# Antibody Fv mutations against a DUF2188 domain-containing protein

The target is a DUF2188 domain-containing protein from Candidatus Peregrinibacteria.

Target sequence: MWFKCTPQRFVSHRKHDDKWIVKLAGAQRAAAVTEKKVDAVDIGRDIARRNKEELVIKDMKGRIQQKDSYGHDPRNISG

Starting Fv, with heavy and light chains each numbered sequentially: VH: EVQLVESGGGLIQPGGSLRLSCVVSGFTIDLIPMSWIRQAPGKGLEWVSVIFIDGDTDYADSVKGRFTISRDSSQNTLYLQMNSLRAEDTAVYYCARGLYSPSAWGQGTLVTVSS VL: DIQMTQSPSPLSASVGDRVTITCQASQDIRNYLNWYQQKPGKAPKLLIHDTNTLQAGVPSRFSGSGSGTDFTFTISSLQPEDIATYYCQQYEDLPHTFGGGTKVEIK

Folding the sequences together gives this model.
């Protein structure tokens, strides 16, 4: 069993104010809060590519729609 | 409401320089990647440049070494410095919020490079 | 660079028709594909991101599907206001590239 996992960055909907948040799993604070999902995904993807994380995108009901891994991929987009 | 307003386009001779500006409102410019994308008259869309959240930059090969993207967070403004302009740089230049899925675009500013 | 080949171009259809536009990537781009609508004299408008996720406010008659190298954009029932040029765009690798566009006209 591997003890090291690729860190997960979540894009999720926050119900009480109808906003989208970008947050590293286990972090206390969101890295970003946006009005529209697409912007949270764009921000989350930029951070996840730079930090070599897994981006986990959830829908309005909290279901996982998509996972994008940027960890250990030699073809990561520079930048 | 998110708004992006480009300016600084115009008619310039080959070899000349222009600086484009994009004033944004409704969001803070350094919290999301920002892009320049251009469209030659009657043609398709071409990505030109990005400034990432951390301030790193990248460029299309056709403009590398001639164009410089930058931002000023205090003015909430994105810039594109265009040097050594060529006829093939003639296009409408859009600033866009985002890199991977640019979600909000300005109306564009026309740059015409002609002798 | 990843080449994006879009077809048909142009396309004529009647109001109410199902319209299908395809986009083919020169290499695997997973689901990293967006669709834009551009009306004359206007900036492109993002309709669909990540292959099949509709932007808020975009009518449900628009949809996207596909993965890997082959992608499809569909208008289930063409409306007069859908006259525009449509572009796909990949974001798997820089430079992010667009298809050549499909101009949709009402006949």
């Amino acid at each position: 069993m591997w003890f090291k996992c690729t860190p997960q960055r979540f894009v999720s909907h926050r119900k009480h104010d109808d906003k989208w948040i970008v947050k590293l799993a286990g972090a206390q604070r969101a890295a970003a809060v946006t009005e529209k999902k697409v912007d949270a995904v764009d921000i989350g993807r930029d951070i996840a590519r730079r930090n070599k994380e897994e981006l986990v995108i959830k829908d309005m009901k909290g279901r996982i729609q998509q996972k994008d891994s940027y960890g250990h991929d030699p073809r990561n987009i520079s930048g | 409401e998110v708004q992006l307003v480009e300016s600084g386009g115009g008619l310039i001779q080959p070899g000349g320089s222009l600086r484009l500006s994009c004033v944004v409102s409704g969001f803070t410019i350094d919290l999301i990647p920002m892009s320049w994308i251009r469209q030659a008259p009657g043609k398709g869309l071409e990505w030109v440049s990005v400034i990432f959240i951390d301030g790193d930059t990248d460029y299309a090969d056709s403009v590398k070494g001639r164009f410089t993207i930058s931002r000023d967070s205090s003015q909430n403004t994105l810039y594109l410095q265009m040097n050594s302009l060529r006829a093939e740089d003639t296009a409408v230049y859009y600033c866009a919020r985002g890199l991977y899925s640019p979600s909000a675009w300005g109306q564009g500013t026309l740059v015409t490079v002609s002798s | 660079d990843i080449q994006m080949t879009q077809s048909p171009s142009p396309l004529s259809a009647s109001v109410g028709d199902r319209v299908t536009i395809t986009c083919q990537a020169s290499q695997d781009i997973r689901n990293y594909l967006n669709w834009y609508q551009q009306k004359p004299g206007k900036a492109p408008k993002l309709l669909i991101h990540d292959t099949n996720t509709l932007q808020a406010g975009v009518p449900s008659r628009f949809s996207g599907s596909g993965s890997g190298t082959d992608f499809t954009f569909t208008i289930s029932s063409l409306q007069p206001e859908d006259i525009a040029t449509y572009y796909c765009q990949q974001y798997e690798d820089l430079p992010h590239t667009f298809g050549g566009g499909t101009k949709v006209e009402i006949k």

All structures and binding changes reported here are computational predictions rather than measurements.

## 1. Light Y91H

The predicted outcome of light Y91H for engagement of the target is an improvement. In CDR-L3, Y91 lies against the target's helical residue R45 and hydrogen-bonds to it. H91 gives up that bond but stays against R45, and both it and light E92 form backbone hydrogen bonds to target R49. The smaller ring may let the loop settle closer to the helix. This candidate becomes the running best.

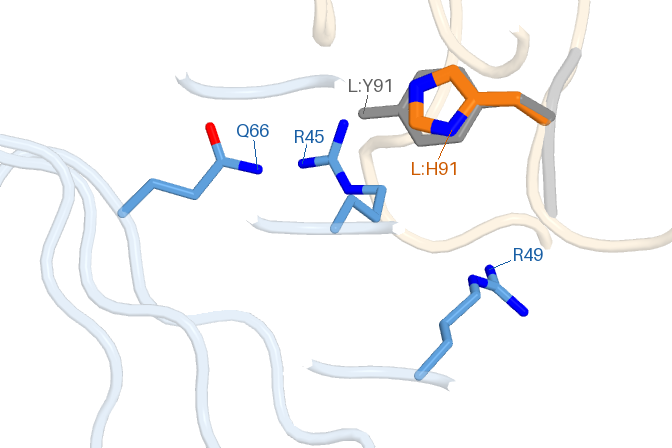
Light Y91H with target R45, R49 and Q66, showing the old side chain in gray, the new one in orange and target residues in blue. The close-ups each come from a single predicted structure, whose polar contacts are dashed; some don't hold up in repeat predictions, and the text doesn't count them.

## 2. Heavy Y100W

With heavy Y100W, the modelled complex seems more tightly bound. Like the tyrosine, this CDR-H3 tryptophan makes a backbone hydrogen bond to target D42 and rests against D42, R45, D46 and R49. Its larger ring plausibly covers that stretch of helix more fully. Light E92 loses its bond to target R49, while light R30 is no longer close to that residue's like charge. W100 is carried forward.

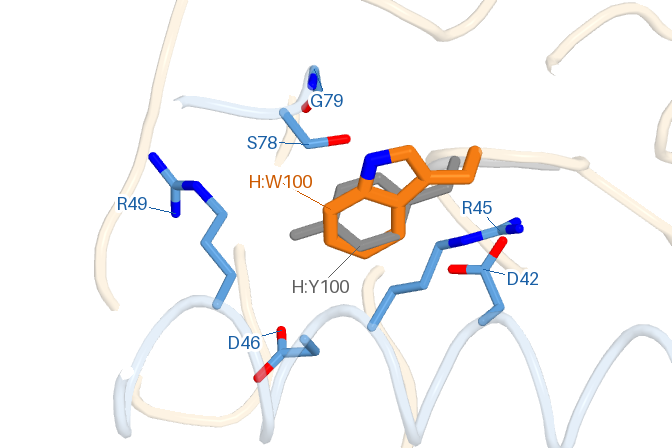
Heavy Y100W with target D42, R45, D46, R49, S78 and G79.

## 3. Heavy P33K

Adding heavy P33K to the binder should make predicted binding much weaker. P33, in CDR-H1, sits against target D46. Although lysine could in principle pair with that aspartate, the candidate yields no reliable bound structure, so its contacts cannot be read. A long, flexible side chain may not fit where the compact proline does. P33 stays.

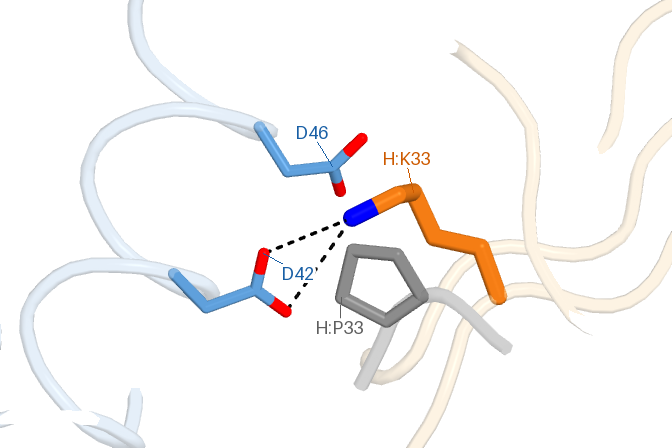
Heavy P33K with target D42 and D46.

## 4. Heavy F52D

Heavy F52D is expected to leave the binder holding the target far less tightly. In CDR-H2, F52 lies against target D46 and R49. The aspartate forms a salt bridge with target R50 but brings a negative charge close to D46. Neighbouring heavy I53 loses its contacts with target I43 and D46 and meets I47 instead. The salt bridge apparently cannot repay the repulsion and the missing ring. F52 stays.

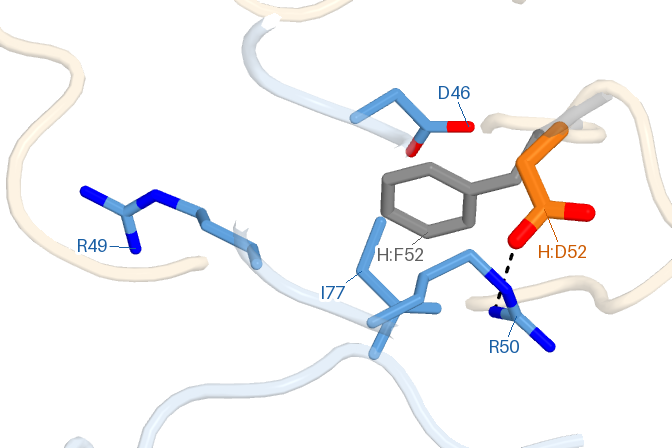
Heavy F52D with target D46, R49, R50 and I77.

## 5. Heavy W100Q

The computed outcome of heavy W100Q is a large loss in engagement of the target. Tryptophan spans the target helix from D42 to R49, whereas with glutamine the model cannot place the binder with any certainty. Since tyrosine also supports a bound structure, the likely requirement is a broad aromatic surface, which a slender polar side chain lacks. The running best keeps W100.

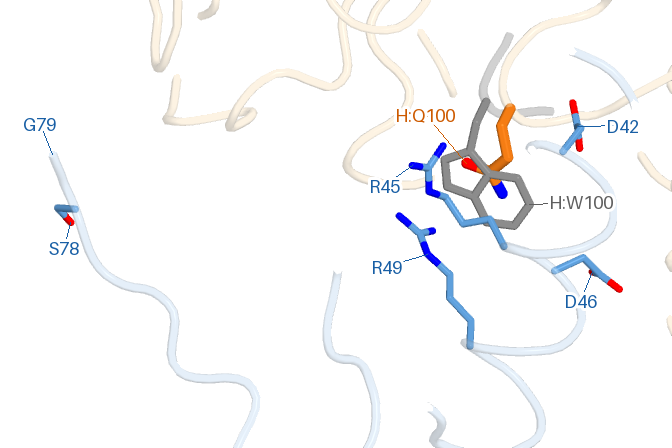
Heavy W100Q with target D42, R45, D46, R49, S78 and G79.

## 6. Light T53N

With light T53N, the predicted complex seems more tightly bound. T53, in CDR-L2, only grazes target K37 on the helix and Q65 on a strand. Asparagine hydrogen-bonds to both, and light L46 comes into contact with target V38. The amide probably helps by reaching polar partners that threonine is too short to use. This candidate is the new running best.

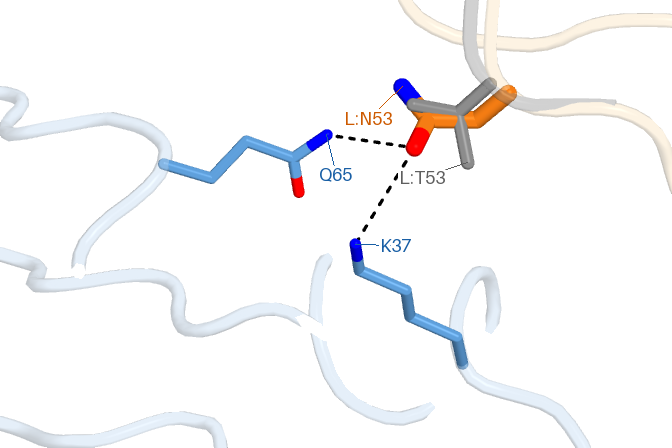
Light T53N with target K37 and Q65.

## 7. Light N53Y

Adding light N53Y to the binder should make computed binding weaker. The tyrosine leans against target Q65, but the asparagine's hydrogen bonds to K37 and Q65 disappear. Taken with the threonine result, this suggests that the site rewards well-placed polar groups more than added bulk. N53 is retained.

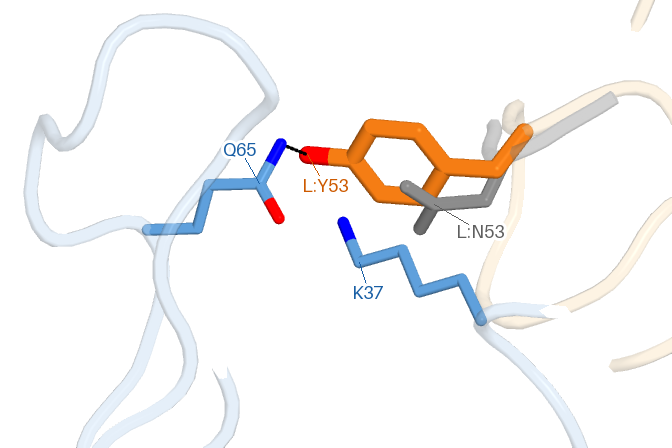
Light N53Y with target K37 and Q65.

## 8. Heavy S103A

Heavy S103A probably leaves the binder binding the target less tightly, according to the model. The CDR-H3 serine hydrogen-bonds to target D39. Alanine lacks the hydroxyl and makes only marginal contact with V38 and D39, and light L46 also loses touch with target V38. The missing bond to the aspartate is the simplest explanation. S103 stays.

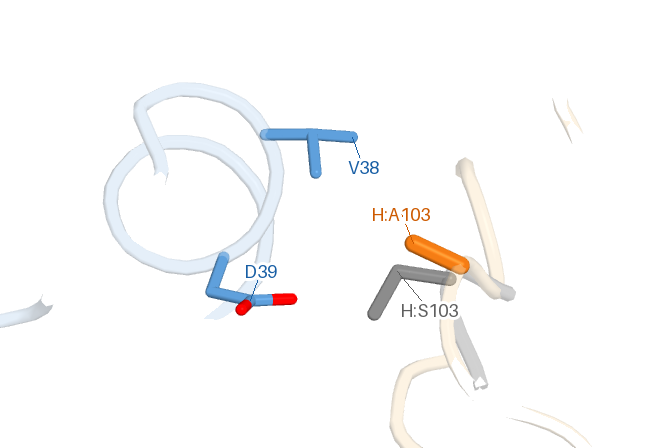
Heavy S103A with target V38 and D39.

## 9. Heavy F52Y

For heavy F52Y, the predicted outcome is essentially no change in engagement of the target. Tyrosine preserves the phenylalanine's contact with target D46, drops the one with R49 and gains no hydrogen bond through its hydroxyl. Set beside F52D, this points to the aromatic ring as the useful feature. The running best keeps F52.

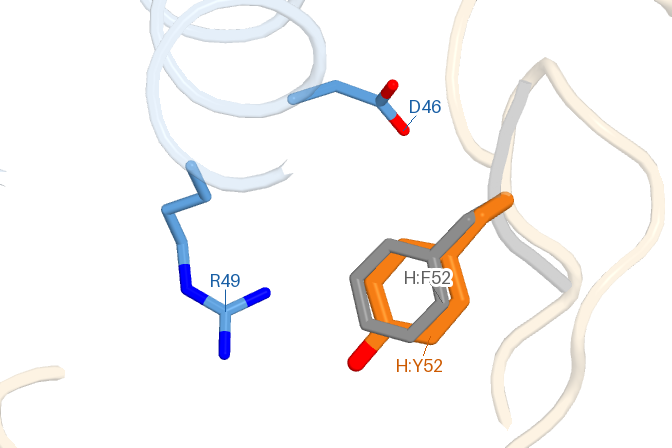
Heavy F52Y with target D46 and R49.

## 10. Heavy P33N

With heavy P33N, the modelled complex seems far more loosely bound. Asparagine remains against target D46 and adds a hydrogen bond to D42. However, heavy I53 loses its backbone hydrogen bond and close contact with target D46, heavy D54 leaves target R50, and light R30 approaches the like charge of target R49. Light-chain gains at target R45 and Y70 do not compensate. Proline may help hold CDR-H1 and the adjacent CDR-H2 in position, and it is kept.

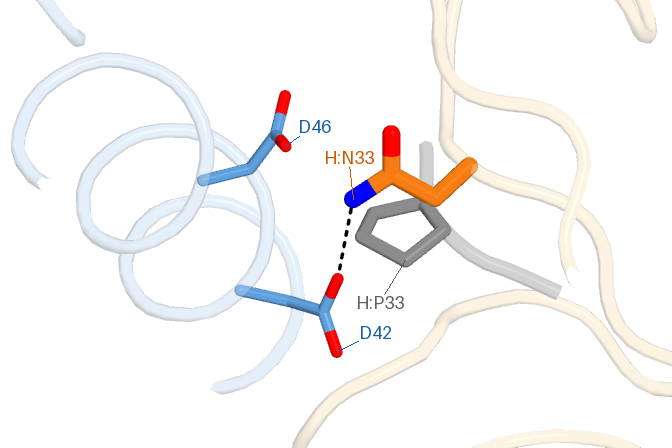
Heavy P33N with target D42 and D46.

## 11. Heavy S103Q

Adding heavy S103Q to the binder is expected to make binding much weaker. Glutamine preserves the serine's hydrogen bond to target D39, adds one to K36 and presses against V38 and D39. Meanwhile, light L46 loses contact with target V38, and light N53 loses its bond to target K37. The longer side chain may crowd this end of the helix away from the light chain. With the alanine result, this suggests a need for both small size and a hydrogen-bonding group. S103 stays.

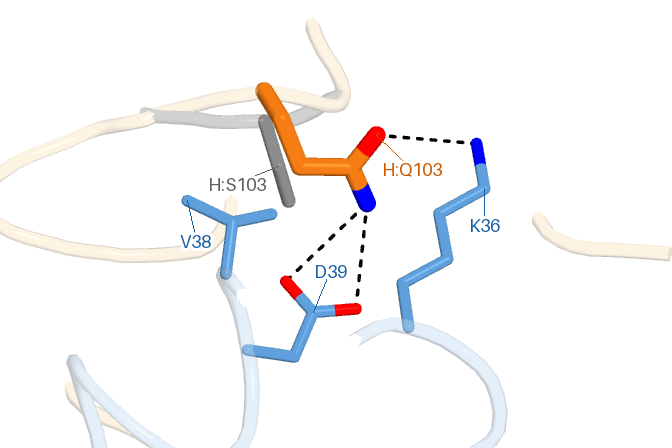
Heavy S103Q with target K36, V38 and D39.

## 12. Light Y32E

In the prediction, light Y32E leaves the binder binding the target about as tightly. Y32, in CDR-L1, rests on the target's strand residue D68 and hydrogen-bonds to it. Glutamate instead forms a salt bridge with target R45 and a hydrogen bond to Q66, while sitting near the like charge of D68. Light R30 also pairs with target D68, and light H49 meets target K37. Gains and costs appear to cancel, and Y32 is retained.

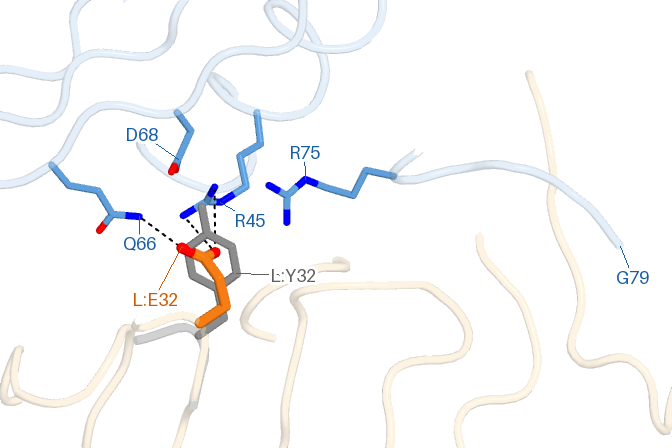
Light Y32E with target R45, Q66, D68, R75 and G79.

## 13. Light H91G

The modelled outcome of light H91G for engagement of the target is a large loss. In the running best, H91 only brushes target R45. Glycine makes a backbone hydrogen bond to that arginine, but light D50 loses its salt bridge to it and light N53 loses its bond to target Q65. Light R30 gains a salt bridge with target D68 while nearing the positive R45. The histidine may matter mainly by supporting the surrounding loops, and it stays.

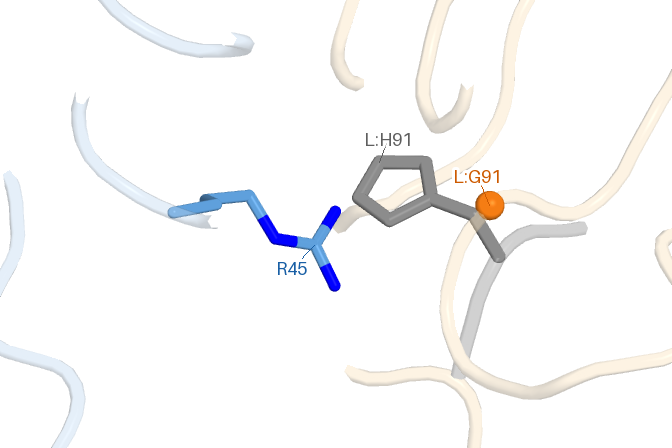
Light H91G with target R45.

## 14. Heavy P33Y

With heavy P33Y, the predicted complex seems much more loosely bound. Tyrosine extends the proline's contact with target D46 to I43 and hydrogen-bonds to D46, but the binder docks in a different position. Heavy W100 and light Y32 gain contacts, whereas heavy I53 and D54 lose their hold on target D46 and R50, respectively, as with P33N. Charged, polar and aromatic replacements all fare poorly, which suggests that proline's compact, rigid shape is what counts. P33 stays.

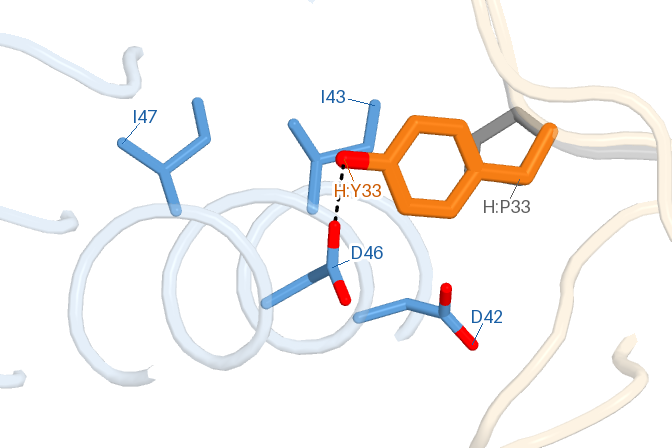
Heavy P33Y with target D42, I43, D46 and I47, with the old binder superimposed on the new pose.

## 15. Heavy D54A

Adding heavy D54A to the binder should make predicted binding tighter. In CDR-H2, D54 lies against target R50 without forming a salt bridge, and alanine keeps the same contact. The contacts therefore do not explain the gain. One possibility is that removing an unpaired carboxylate lowers the cost of shedding water at the interface. A54 joins the running best.

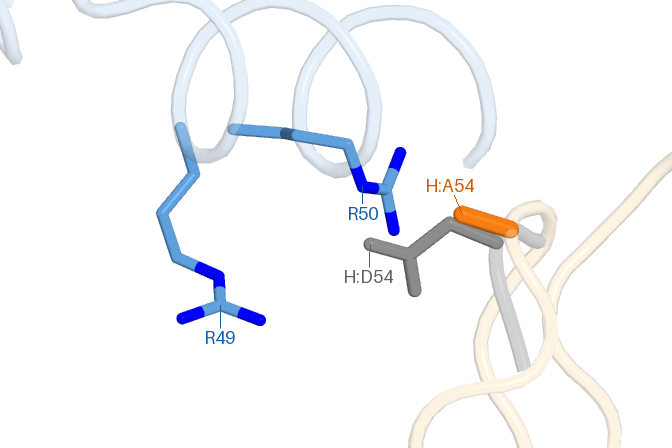
Heavy D54A with target R49 and R50.

## 16. Heavy G98K

Heavy G98K is predicted to leave the binder binding the target far less tightly. G98 makes only slight contact with target D42, and the lysine candidate has no dependable docked structure. The glycine lies between heavy R97, which pairs with target D39, and heavy residues 99 to 101, whose backbone binds D42. There may be no room for a long side chain, or CDR-H3 may need a conformation that favors glycine. G98 stays.

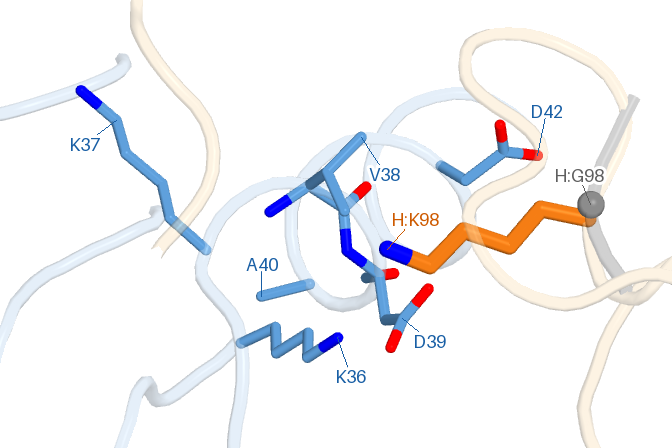
Heavy G98K with target K36, K37, V38, D39, A40 and D42, with the variant superimposed on the earlier design's pose.

## 17. Heavy F52Y with A54 present

The computed outcome of heavy F52Y, now beside A54, is no appreciable change in engagement of the target. As before, the ring stays against target D46 and gives up its contact with R49. Removing the nearby aspartate evidently creates no use for the hydroxyl. F52 is retained.

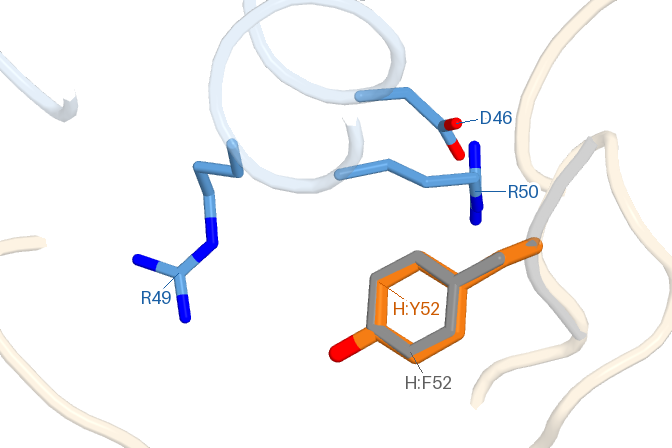
Heavy F52Y with target D46, R49 and R50.

## 18. Heavy I32F

With heavy I32F, the modelled complex seems about as tightly bound. In CDR-H1, I32 touches target D39 and I43. Phenylalanine keeps only the I43 contact, and heavy P33 loses contact with target D46. Either hydrophobic side chain appears able to cover I43, with no net benefit from the larger one. The running best keeps I32.

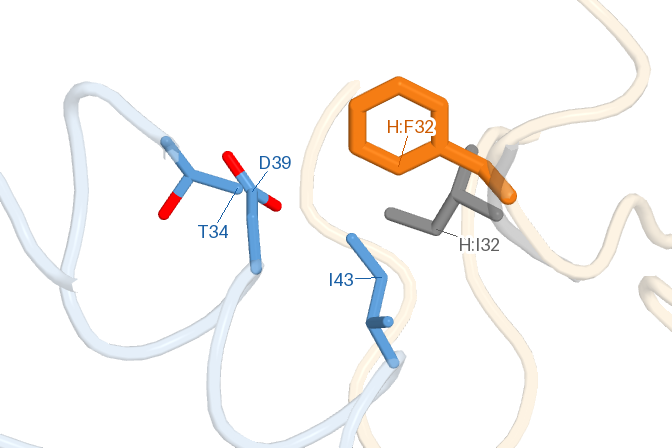
Heavy I32F with target T34, D39 and I43.

## Final design

The best design overall carries heavy D54A+Y100W and light T53N+Y91H. It is predicted to bind far better than the starting Fv, and its interface is modelled with confidence.

Final sequence: VH: EVQLVESGGGLIQPGGSLRLSCVVSGFTIDLIPMSWIRQAPGKGLEWVSVIFIAGDTDYADSVKGRFTISRDSSQNTLYLQMNSLRAEDTAVYYCARGLWSPSAWGQGTLVTVSS VL: DIQMTQSPSPLSASVGDRVTITCQASQDIRNYLNWYQQKPGKAPKLLIHDTNNLQAGVPSRFSGSGSGTDFTFTISSLQPEDIATYYCQQHEDLPHTFGGGTKVEIK

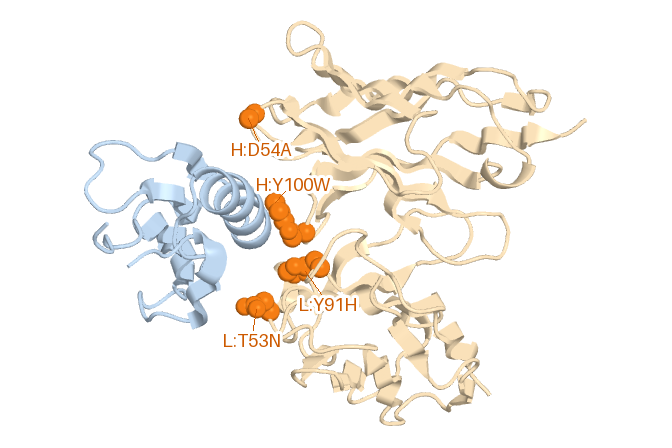
The whole final complex, with the target in pale blue, the binder in pale orange and side chains that differ from the start as orange spheres.

## What the predictions favor

The predictions favor a binder that follows the target helix from K37 to R50, with CDR-H3 at the centre. The backbone of heavy L99, W100 and S101 binds target D42, while heavy R97 and S103 engage D39. Heavy position 100 calls for a large aromatic, with tryptophan the best tried, and position 103 for a small hydrogen-bond donor. Heavy G98 and P33 are best left alone.

Farther along the helix, the favored arrangement has phenylalanine or tyrosine at heavy 52 against target D46, hydrophobic side chains at heavy 32 and 53 against I43, and alanine rather than aspartate at heavy 54. In the final model, heavy D56 supplies the salt bridge to target R50.

On the light chain, D50 pairs with target R45, H49 and Q55 cover target V38, and N31 and Y32 bond to target Q66 and D68. Asparagine is preferred at light 53, where it reaches target Q65, and histidine at light 91. Light 32 also tolerates glutamate.

The changes to avoid are removing the ring at heavy 100 or light 91, placing a negative charge at heavy 52 beside target D46, and adding bulk at heavy 33, 98 or 103. A new hydrogen bond or salt bridge is a poor trade in these predictions when neighbouring residues lose their hold on the target.